The target is a bacterial recombinase, possibly a single domain of it: MAKKPNKATKELYKKAVNFGCVVCKLHMGVYTEPCIHHLTGAGMGKKSDKIIPLCHTHHQGIEGIHHIGTKKWEKKFGSQSDLAQYFLAQD

The starting nanobody, numbered sequentially along its chain: QVQLVESGGGSVQAGGSLRLSCAASGSIARFLYVGWFRQAPGKEREGVAALNLVMRSTYYADSVKGRFTVSLDNAKNTVYLQMNSLKPEDTALYYCAAVRGKIPRPDDPSEYDYWGQGTQVTVSA

Backbone model:
């Protein structure tokens, strides 16, 4: 049975859209329209609700985590866990 | 309403070590950057060390390079400044400072938005 996003999830996604791509914001100081990226890697199974907002470029594009791979991406932009923790800690 | 609180200051003889702590009233993870500054009597506040909490990259003033180390312990919600091989010229009131939404020039106090009250470090000859 498909589940509707609850209120907390809707608020998190709204926060993500308002924040913009976390990489663009932290590394370039600009807002870029994001997609929702669900964290990948060890301990980040399907039950994880941890997300970070990433624009196309940093999500699936030329510098994207799904293009250049997790290890190379995190070396360049910071770990997914640190980015998620930072994003979640924002008001 | 985030407060930063320094601790770990004190008196030590030249050549000794101290570790300063910077704790946040909320989550330290909300900050992008934490910097350590110091101010001796009659001198301007100067940047000492800084840490990017996401990239884990560091900045050190030339005067402390190789002697001071900045680090983060997420579990303890604390940024540390380990100070080794202390010299009398390191005597100062030490402050931690933080910025949330941008990468600052790490040694520029005007680019940090949150400040602690300071902890005194005194190094005797």
């Amino acid at each position: 049975m498909a589940k509707k996003p609850n209120k907390a999830t809707k608020e998190l996604y709204k926060k993500a859209v308002n924040f913009g791509c976390v990489v663009c914001k932290l590394h370039m100081g600009v807002y870029t329209e994001p997609c929702i990226h669900h964290l990948t890697g060890a301990g980040m199974g399907k039950k994880s609700d941890k997300i970070i907002p990433l624009c196309h470029t940093h999500h699936q594009g030329i510098e994207g985590i799904h293009h250049i791979g997790t290890k190379k991406w995190e070396k360049k932009f910071g770990s997914q866990s640190d980015l998620a923790q930072y994003f979640l800690a924002q008001d | 309403q985030v407060q930063l609180v320094e601790s770990g200051g004190g008196s030590v003889q030249a050549g000794g070590s101290l570790r300063l702590s910077c704790a946040a009233s909320g989550s330290i993870a909300r900050f992008l950057y934490v910097g350590w500054f110091r101010q001796a009597p009659g001198k301007e506040r100067e940047g000492v060390a800084a840490l990017n909490l996401v990239m884990r990259s560091t900045y050190y003033a030339d005067s402390v390079k190789g002697r001071f180390t900045v680090s983060l312990d997420n579990a303890k919600n604390t940024v540390y400044l380990q100070m080794n091989s202390l010299k009398p010229e390191d005597t100062a009131l030490y402050y931690c400072a933080a910025v949330r939404g941008k990468i600052p020039r790490p040694d520029d106090p005007s680019e940090y938005d949150y400040w602690g009250q300071g902890t005194q470090v005194t190094v005797s000859a």

All structures and binding effects described here are computed, and however plausible they look, none has been measured.

## Variant 1: A29K, V54N, I103Y

Together, A29K, V54N and I103Y give a large predicted loss. In the starting design, Ala29 in CDR1 rests against target Gln85, Val54 in CDR2 sits on target Leu83 and Tyr86, and Ile103 in CDR3 grazes target Leu26 and His27. The variant cannot be placed reliably on the target. A polar amide at 54 may suit its hydrophobic neighbors poorly, but any of the edits could be responsible.

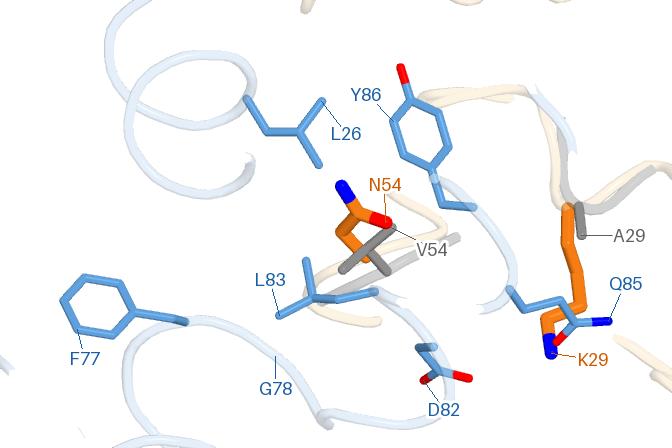
V54N and A29K near target Gln85, Leu83 and Tyr86, with the variant laid onto the earlier pose; old side chains are gray, new ones orange and target residues blue. In every panel, a dashed line is a polar contact in that particular model; the text follows the consensus of the predictions, so the two can differ.

## Variant 2: V34M, M55A, I103V

With V34M, M55A and I103V, the modelled interface deteriorates sharply, and no trustworthy pose emerges. Val34 in CDR1 has no lasting target contact, whereas Met55 in CDR2 lies against target His27 and Phe77. Methionine's flexible chain fits well against rings, and alanine probably cannot reach them, though that edit is not tested alone.

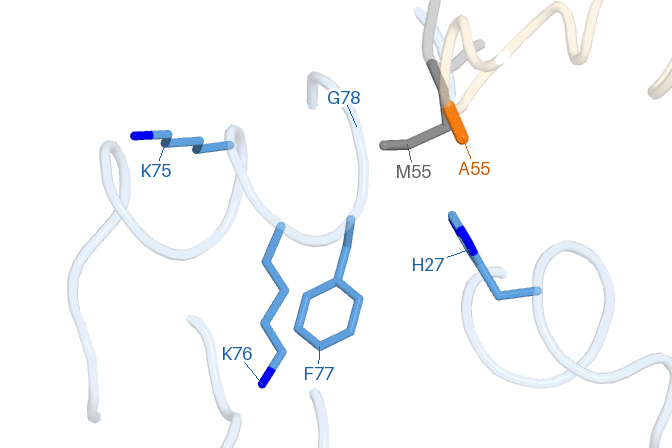
M55A beside target His27 and Phe77.

## Variant 3: V34I, M55P, I103V

The combination of V34I, M55P and I103V is computed to be unfavorable. The binding geometry is again uncertain. Proline lacks methionine's reach toward target His27 and Phe77 and also constrains the backbone, either of which might contribute. The starting design remains the current lead.

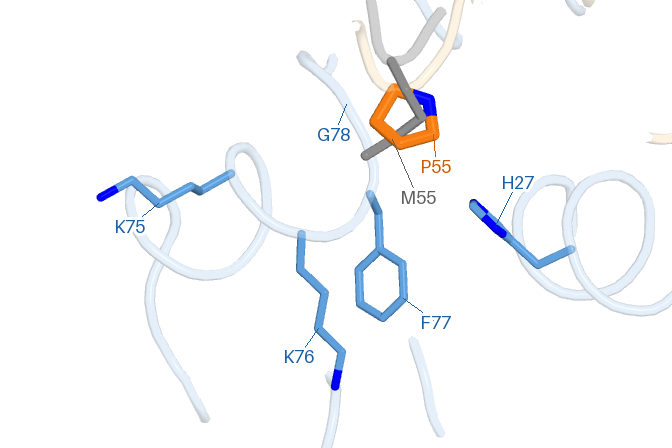
M55P beside target His27 and Phe77.

## Variant 4: L32H

L32H leaves predicted binding about the same. Histidine takes over this CDR1 leucine's contact with target Leu26, while the binder's Val54 loses touch with target Tyr86. In this background a flat, partly polar ring seems an adequate substitute, but it offers no advantage and Leu32 stays.

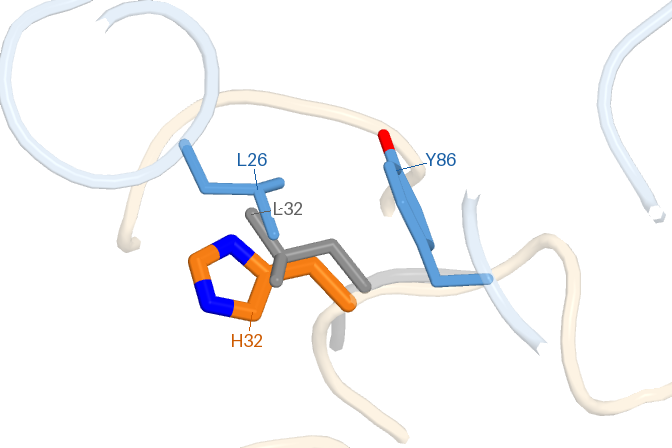
L32H with target Leu26 and Tyr86.

## Variant 5: R30S, M55H, R100W

R30S, M55H and R100W are expected to hurt as a set. Arg30 in CDR1 contacts target Ala89 and makes a backbone hydrogen bond to target Gln90, while Arg100 in CDR3 makes one to target Tyr86. Both arginines form salt bridges with target Asp91. The variant, whose placement is unresolved, removes both positive charges and alters the side chain facing target Phe77, so the cause cannot be narrowed down.

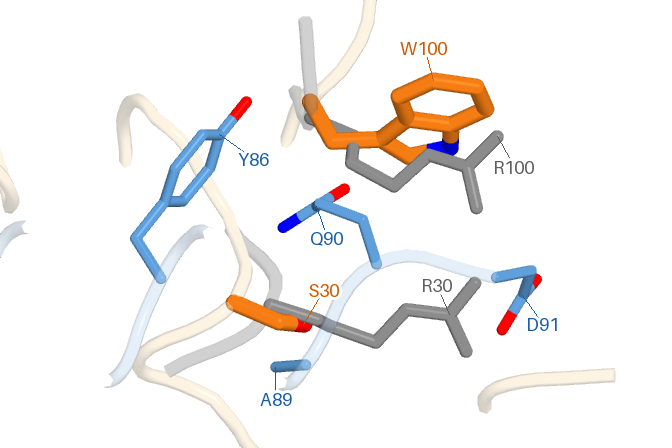
R100W and R30S near target Tyr86, Ala89, Gln90 and Asp91, with the variant laid onto the earlier pose.

## Variant 6: R100N

R100N brings a predicted gain. The binder gives up this position's salt bridge with target Asp91, but Asn100 hydrogen-bonds to target Tyr86 and Gln90 and nestles against the tyrosine. A short amide can both donate and accept hydrogen bonds with little flexibility to lose, and Arg30 is still there to pair with the aspartate, which may explain why the trade pays. This variant becomes the current lead.

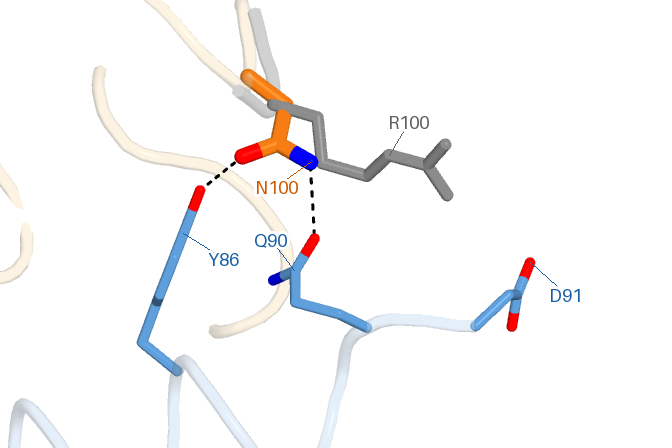
R100N among target Tyr86, Gln90 and Asp91.

## Variant 7: L53D

L53D is computed to be strongly unfavorable. Leu53 in CDR2 only brushes target Asp82, yet with aspartate here the binder has no dependable pose. A likely reason is repulsion between neighboring carboxylates. Even a marginal contact position can be sensitive to charge.

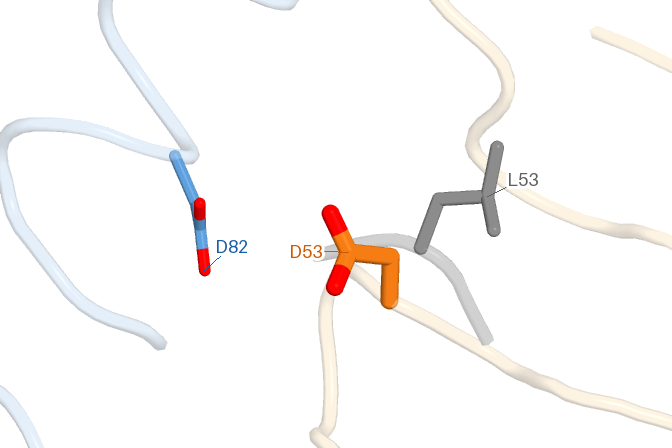
L53D near target Asp82, with the variant laid onto the earlier pose.

## Variant 8: M55P, N100R, I103T

A predicted loss follows from M55P, N100R and I103T, and the docking becomes uncertain. In the current lead, Met55 contacts target Phe77 and Ile103 skims target Leu26. Restoring Arg100 undoes an edit that was favorable alone, so it plausibly accounts for some of the loss. The shares of proline and threonine are unknown.

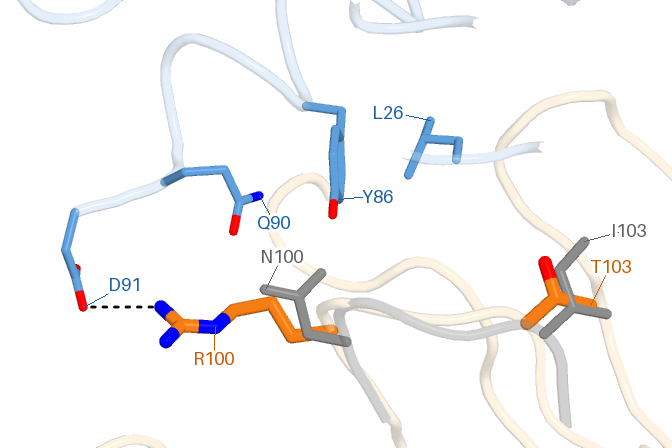
N100R and I103T with target Leu26, Tyr86, Gln90 and Asp91.

## Variant 9: F31Y

For F31Y, the computed effect is essentially neutral. Either ring at this CDR1 position makes only glancing contact with target Tyr86, and the added hydroxyl finds no partner on the target. The binder's Met55 regains its contact with target His27, without an overall benefit. Phe31 is retained.

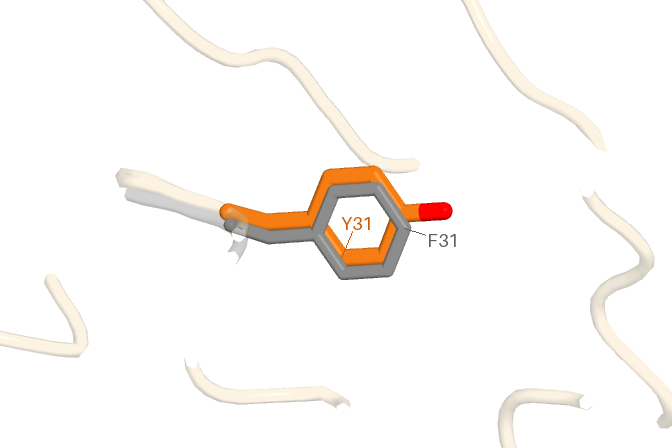
F31Y, with no target residue close enough to be drawn.

## Variant 10: N100G

N100G is expected to hurt. Glycine manages a backbone hydrogen bond to target Tyr86 but loses asparagine's snug fit against that residue and its bond to target Gln90. Elsewhere, the binder's Ile103 settles onto target Leu26, and its framework residue Asn74 loses a hydrogen bond to target Gln85. The comparison suggests that Asn100 contributes through its own side chain, beyond simply being smaller than arginine.

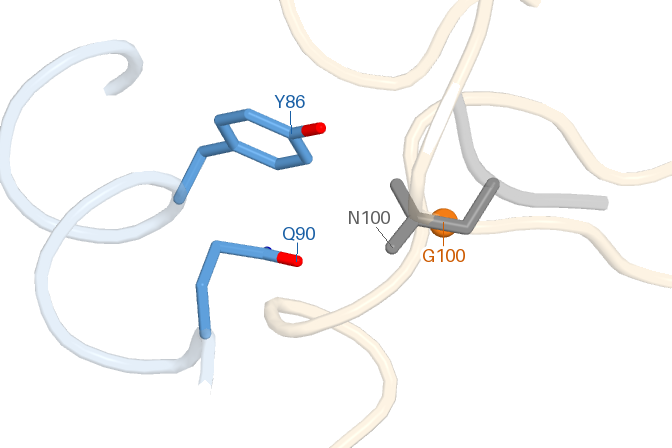
N100G beside target Tyr86 and Gln90.

## Variant 11: R30T, F31W, R56K

The modelled interface deteriorates greatly under R30T, F31W and R56K, leaving no credible pose. Threonine cannot reproduce Arg30's salt bridge with target Asp91, and tryptophan adds bulk next to it in CDR1. Lysine keeps the charge with which Arg56 in CDR2 pairs with target Asp82, but has a different reach and geometry. These possible costs cannot be separated.

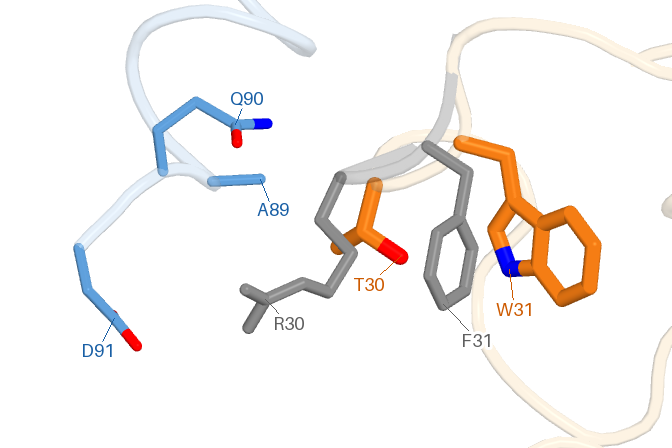
R30T and F31W near target Ala89, Gln90 and Asp91.

## Variant 12: L53T

L53T is computed to be favorable. Thr53 makes only light contact with target Asp82 and Tyr86, while the binder's Asn74 switches its hydrogen bond from target Gln85 to Asp82. These small shifts do not clearly explain the gain. A compact, uncharged polar group may suit the acidic neighbor better than leucine or aspartate does. Thr53 joins Asn100 in the current lead.

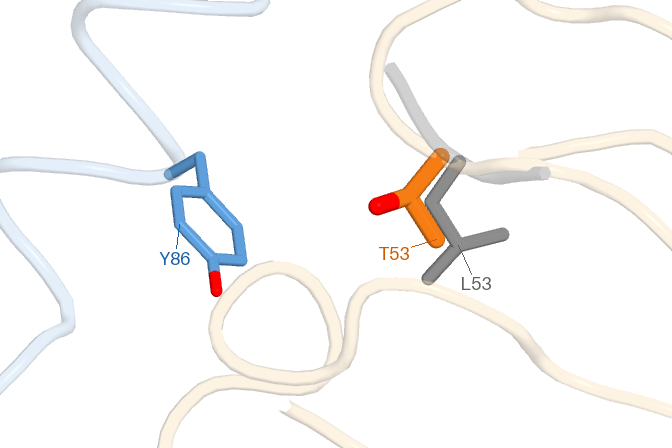
L53T beside target Tyr86.

## Variant 13: N100Y

N100Y produces a large predicted loss. Tyrosine only grazes target Tyr86 and Gln90, forfeiting asparagine's hydrogen bonds to them. New bonds from the binder's Gly101 backbone to target Tyr86 and from its Asn74 to target Gln85 do not compensate. The ring is probably too large to position a polar group where the short amide does.

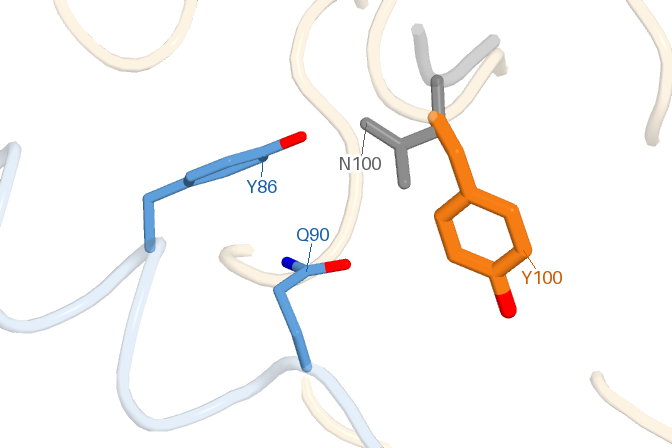
N100Y beside target Tyr86 and Gln90.

## Variant 14: K102I

K102I makes no appreciable difference to predicted binding. Lys102 in CDR3 has no persistent target contact, whereas isoleucine leans against target Leu26. The pairing of hydrophobic side chains is chemically reasonable, but an added contact need not mean a better design. The current lead is unchanged.

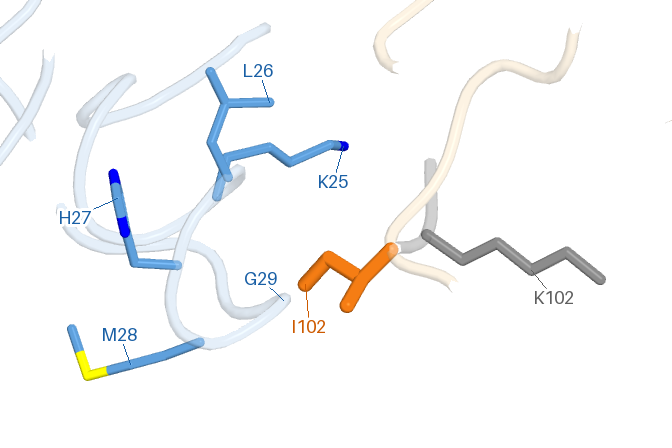
K102I beside the target stretch from Lys25 to Gly29, including Leu26.

## Variant 15: A29Y, K102I, D113E

The modelled interface improves with A29Y, K102I and D113E. Where Ala29 met only target Gln85, Tyr29 lies along target Asp82, Gln85 and Tyr86, hydrogen-bonds to Asp82 and makes a backbone hydrogen bond to target Gln90. Ile102 contacts target Leu26 and His27, and the binder's Leu32 now also reaches target Tyr86. In exchange, Arg30 loses its backbone bond to target Gln90, and Asn74 lets go of target Asp82 and Gln85.

Tyrosine's broad ring and polar tip seem well matched to this helix face. Since K102I was neutral alone and CDR3 position 113 stays clear of the target, Tyr29 is a plausible contributor, but no variant isolates it. All three edits enter the current lead.

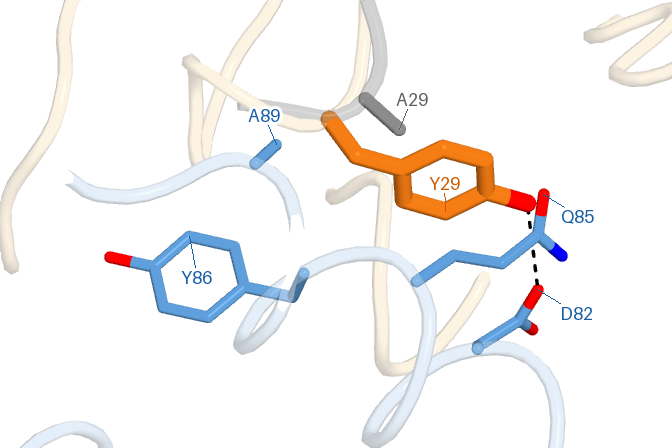
A29Y against target Asp82, Gln85, Tyr86 and Ala89.

## Variant 16: L32H

In this background, L32H is expected to hurt severely. Leu32 spans target Leu26 and Tyr86, while His32 holds no stable contact. The binder shifts on the target, and its Arg30 comes away from target Ala89. The same edit was neutral earlier, when leucine met only target Leu26. The remodelled surroundings may now demand a closer hydrophobic fit, a reminder that tolerance depends on context.

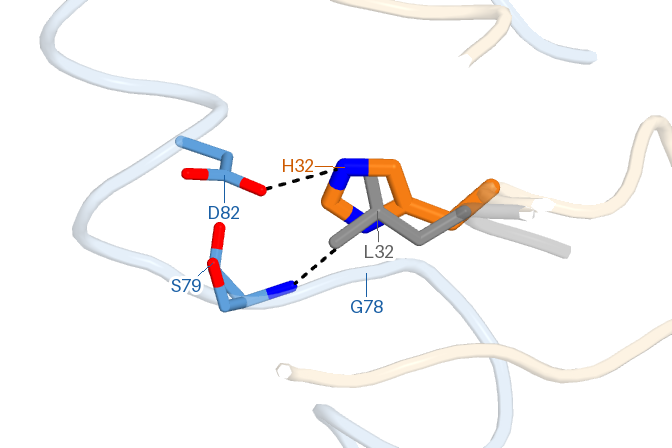
L32H near target Gly78, Ser79 and Asp82, with the old binder laid onto the new pose.

## Variant 17: L32D

L32D is computed to be highly unfavorable. Asp32 touches and hydrogen-bonds to target Tyr86 but abandons target Leu26. Meanwhile, the binder's Asn100 loses its hold on target Tyr86 and Gln90. The carboxylate may compete for the tyrosine and sit poorly near a hydrophobic surface, so its new bond appears to cost more than it returns.

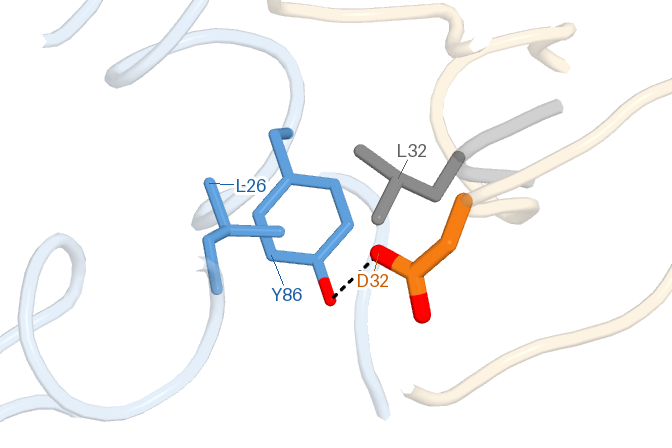
L32D with target Leu26 and Tyr86.

## Variant 18: L32H, V34M, V99L

Combining L32H, V34M and V99L gives a steep predicted loss, with no well-defined pose. Neither Val34 nor Val99 in CDR3 regularly contacts the target, so enlarging them would presumably act through the binder's own structure. L32H alone is already very costly in the current lead and could account for the result; the other edits evidently do not rescue it.

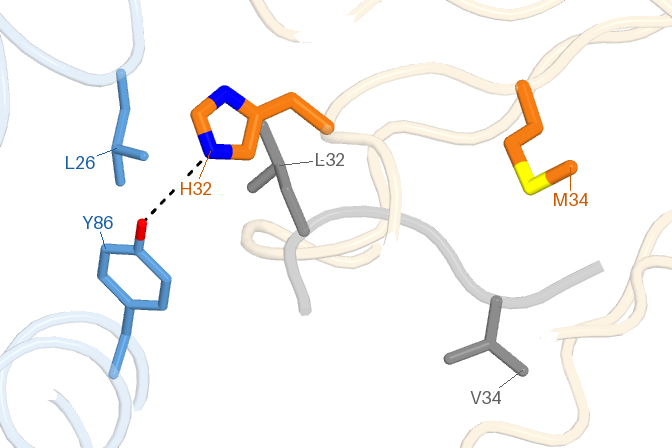
L32H and V34M, shown with target Leu26 and Tyr86.

## Variant 19: V54K

With V54K, the modelled interface deteriorates drastically. Val54 sits among target Leu26, Leu83 and Tyr86, and the lysine variant finds no convincing placement. Burying a long, charged side chain in this hydrophobic patch is probably costly. That reading also fits the earlier variant containing Asn54, although other edits accompanied it.

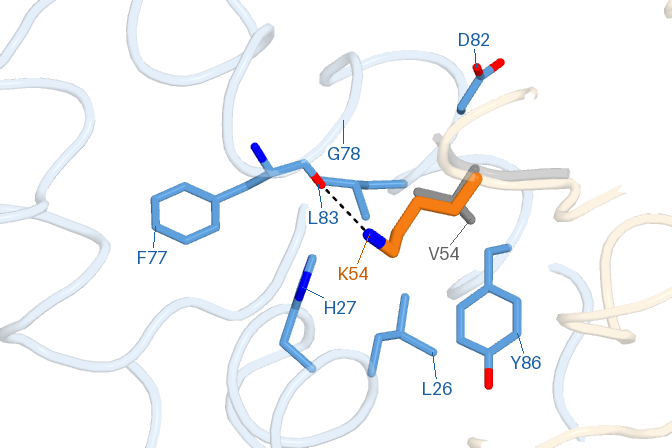
V54K amid target Leu26, Leu83, Tyr86 and their neighbors.

## The resulting design

The best design overall is variant 15, which carries A29Y, L53T, R100N, K102I and D113E. It is predicted to bind far better than the start, with moderate confidence in its modelled interface.

Its sequence is: QVQLVESGGGSVQAGGSLRLSCAASGSIYRFLYVGWFRQAPGKEREGVAALNTVMRSTYYADSVKGRFTVSLDNAKNTVYLQMNSLKPEDTALYYCAAVNGIIPRPDDPSEYEYWGQGTQVTVSA

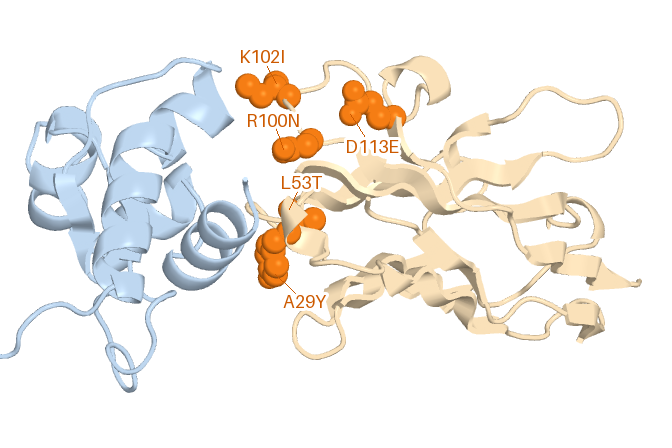
The final complex, with the target pale blue, the binder pale orange and the side chains that differ from the start as orange spheres.

## What this target wants

The predictions favor a hydrophobic center with well-placed polar contacts around it. Target Tyr86 is the hub, met by binder positions 29, 32, 54 and 100. Leucine at 32 and valine at 54 cover it together with target Leu26, and the valine also reaches target Leu83. Met55 and Ile102 extend the coverage toward target His27 and Phe77, although methionine was only ever replaced in combination and isoleucine alone was neutral.

On the polar side, the predictions favor a short amide at 100, where asparagine bonds to target Tyr86 and Gln90, and a small, uncharged threonine at 53. The best design also lays Tyr29 along target Asp82, Gln85 and Tyr86, and pairs Arg30 with target Asp91 and Arg56 with target Asp82. These are sensible features to keep, though their individual worth is untested.

The predictions argue against charge at 32 or 54, an acid at 53 beside target Asp82, and glycine, arginine or a bulky ring in place of Asn100. Histidine at 32 is also disfavored once the surrounding interface has been remodelled.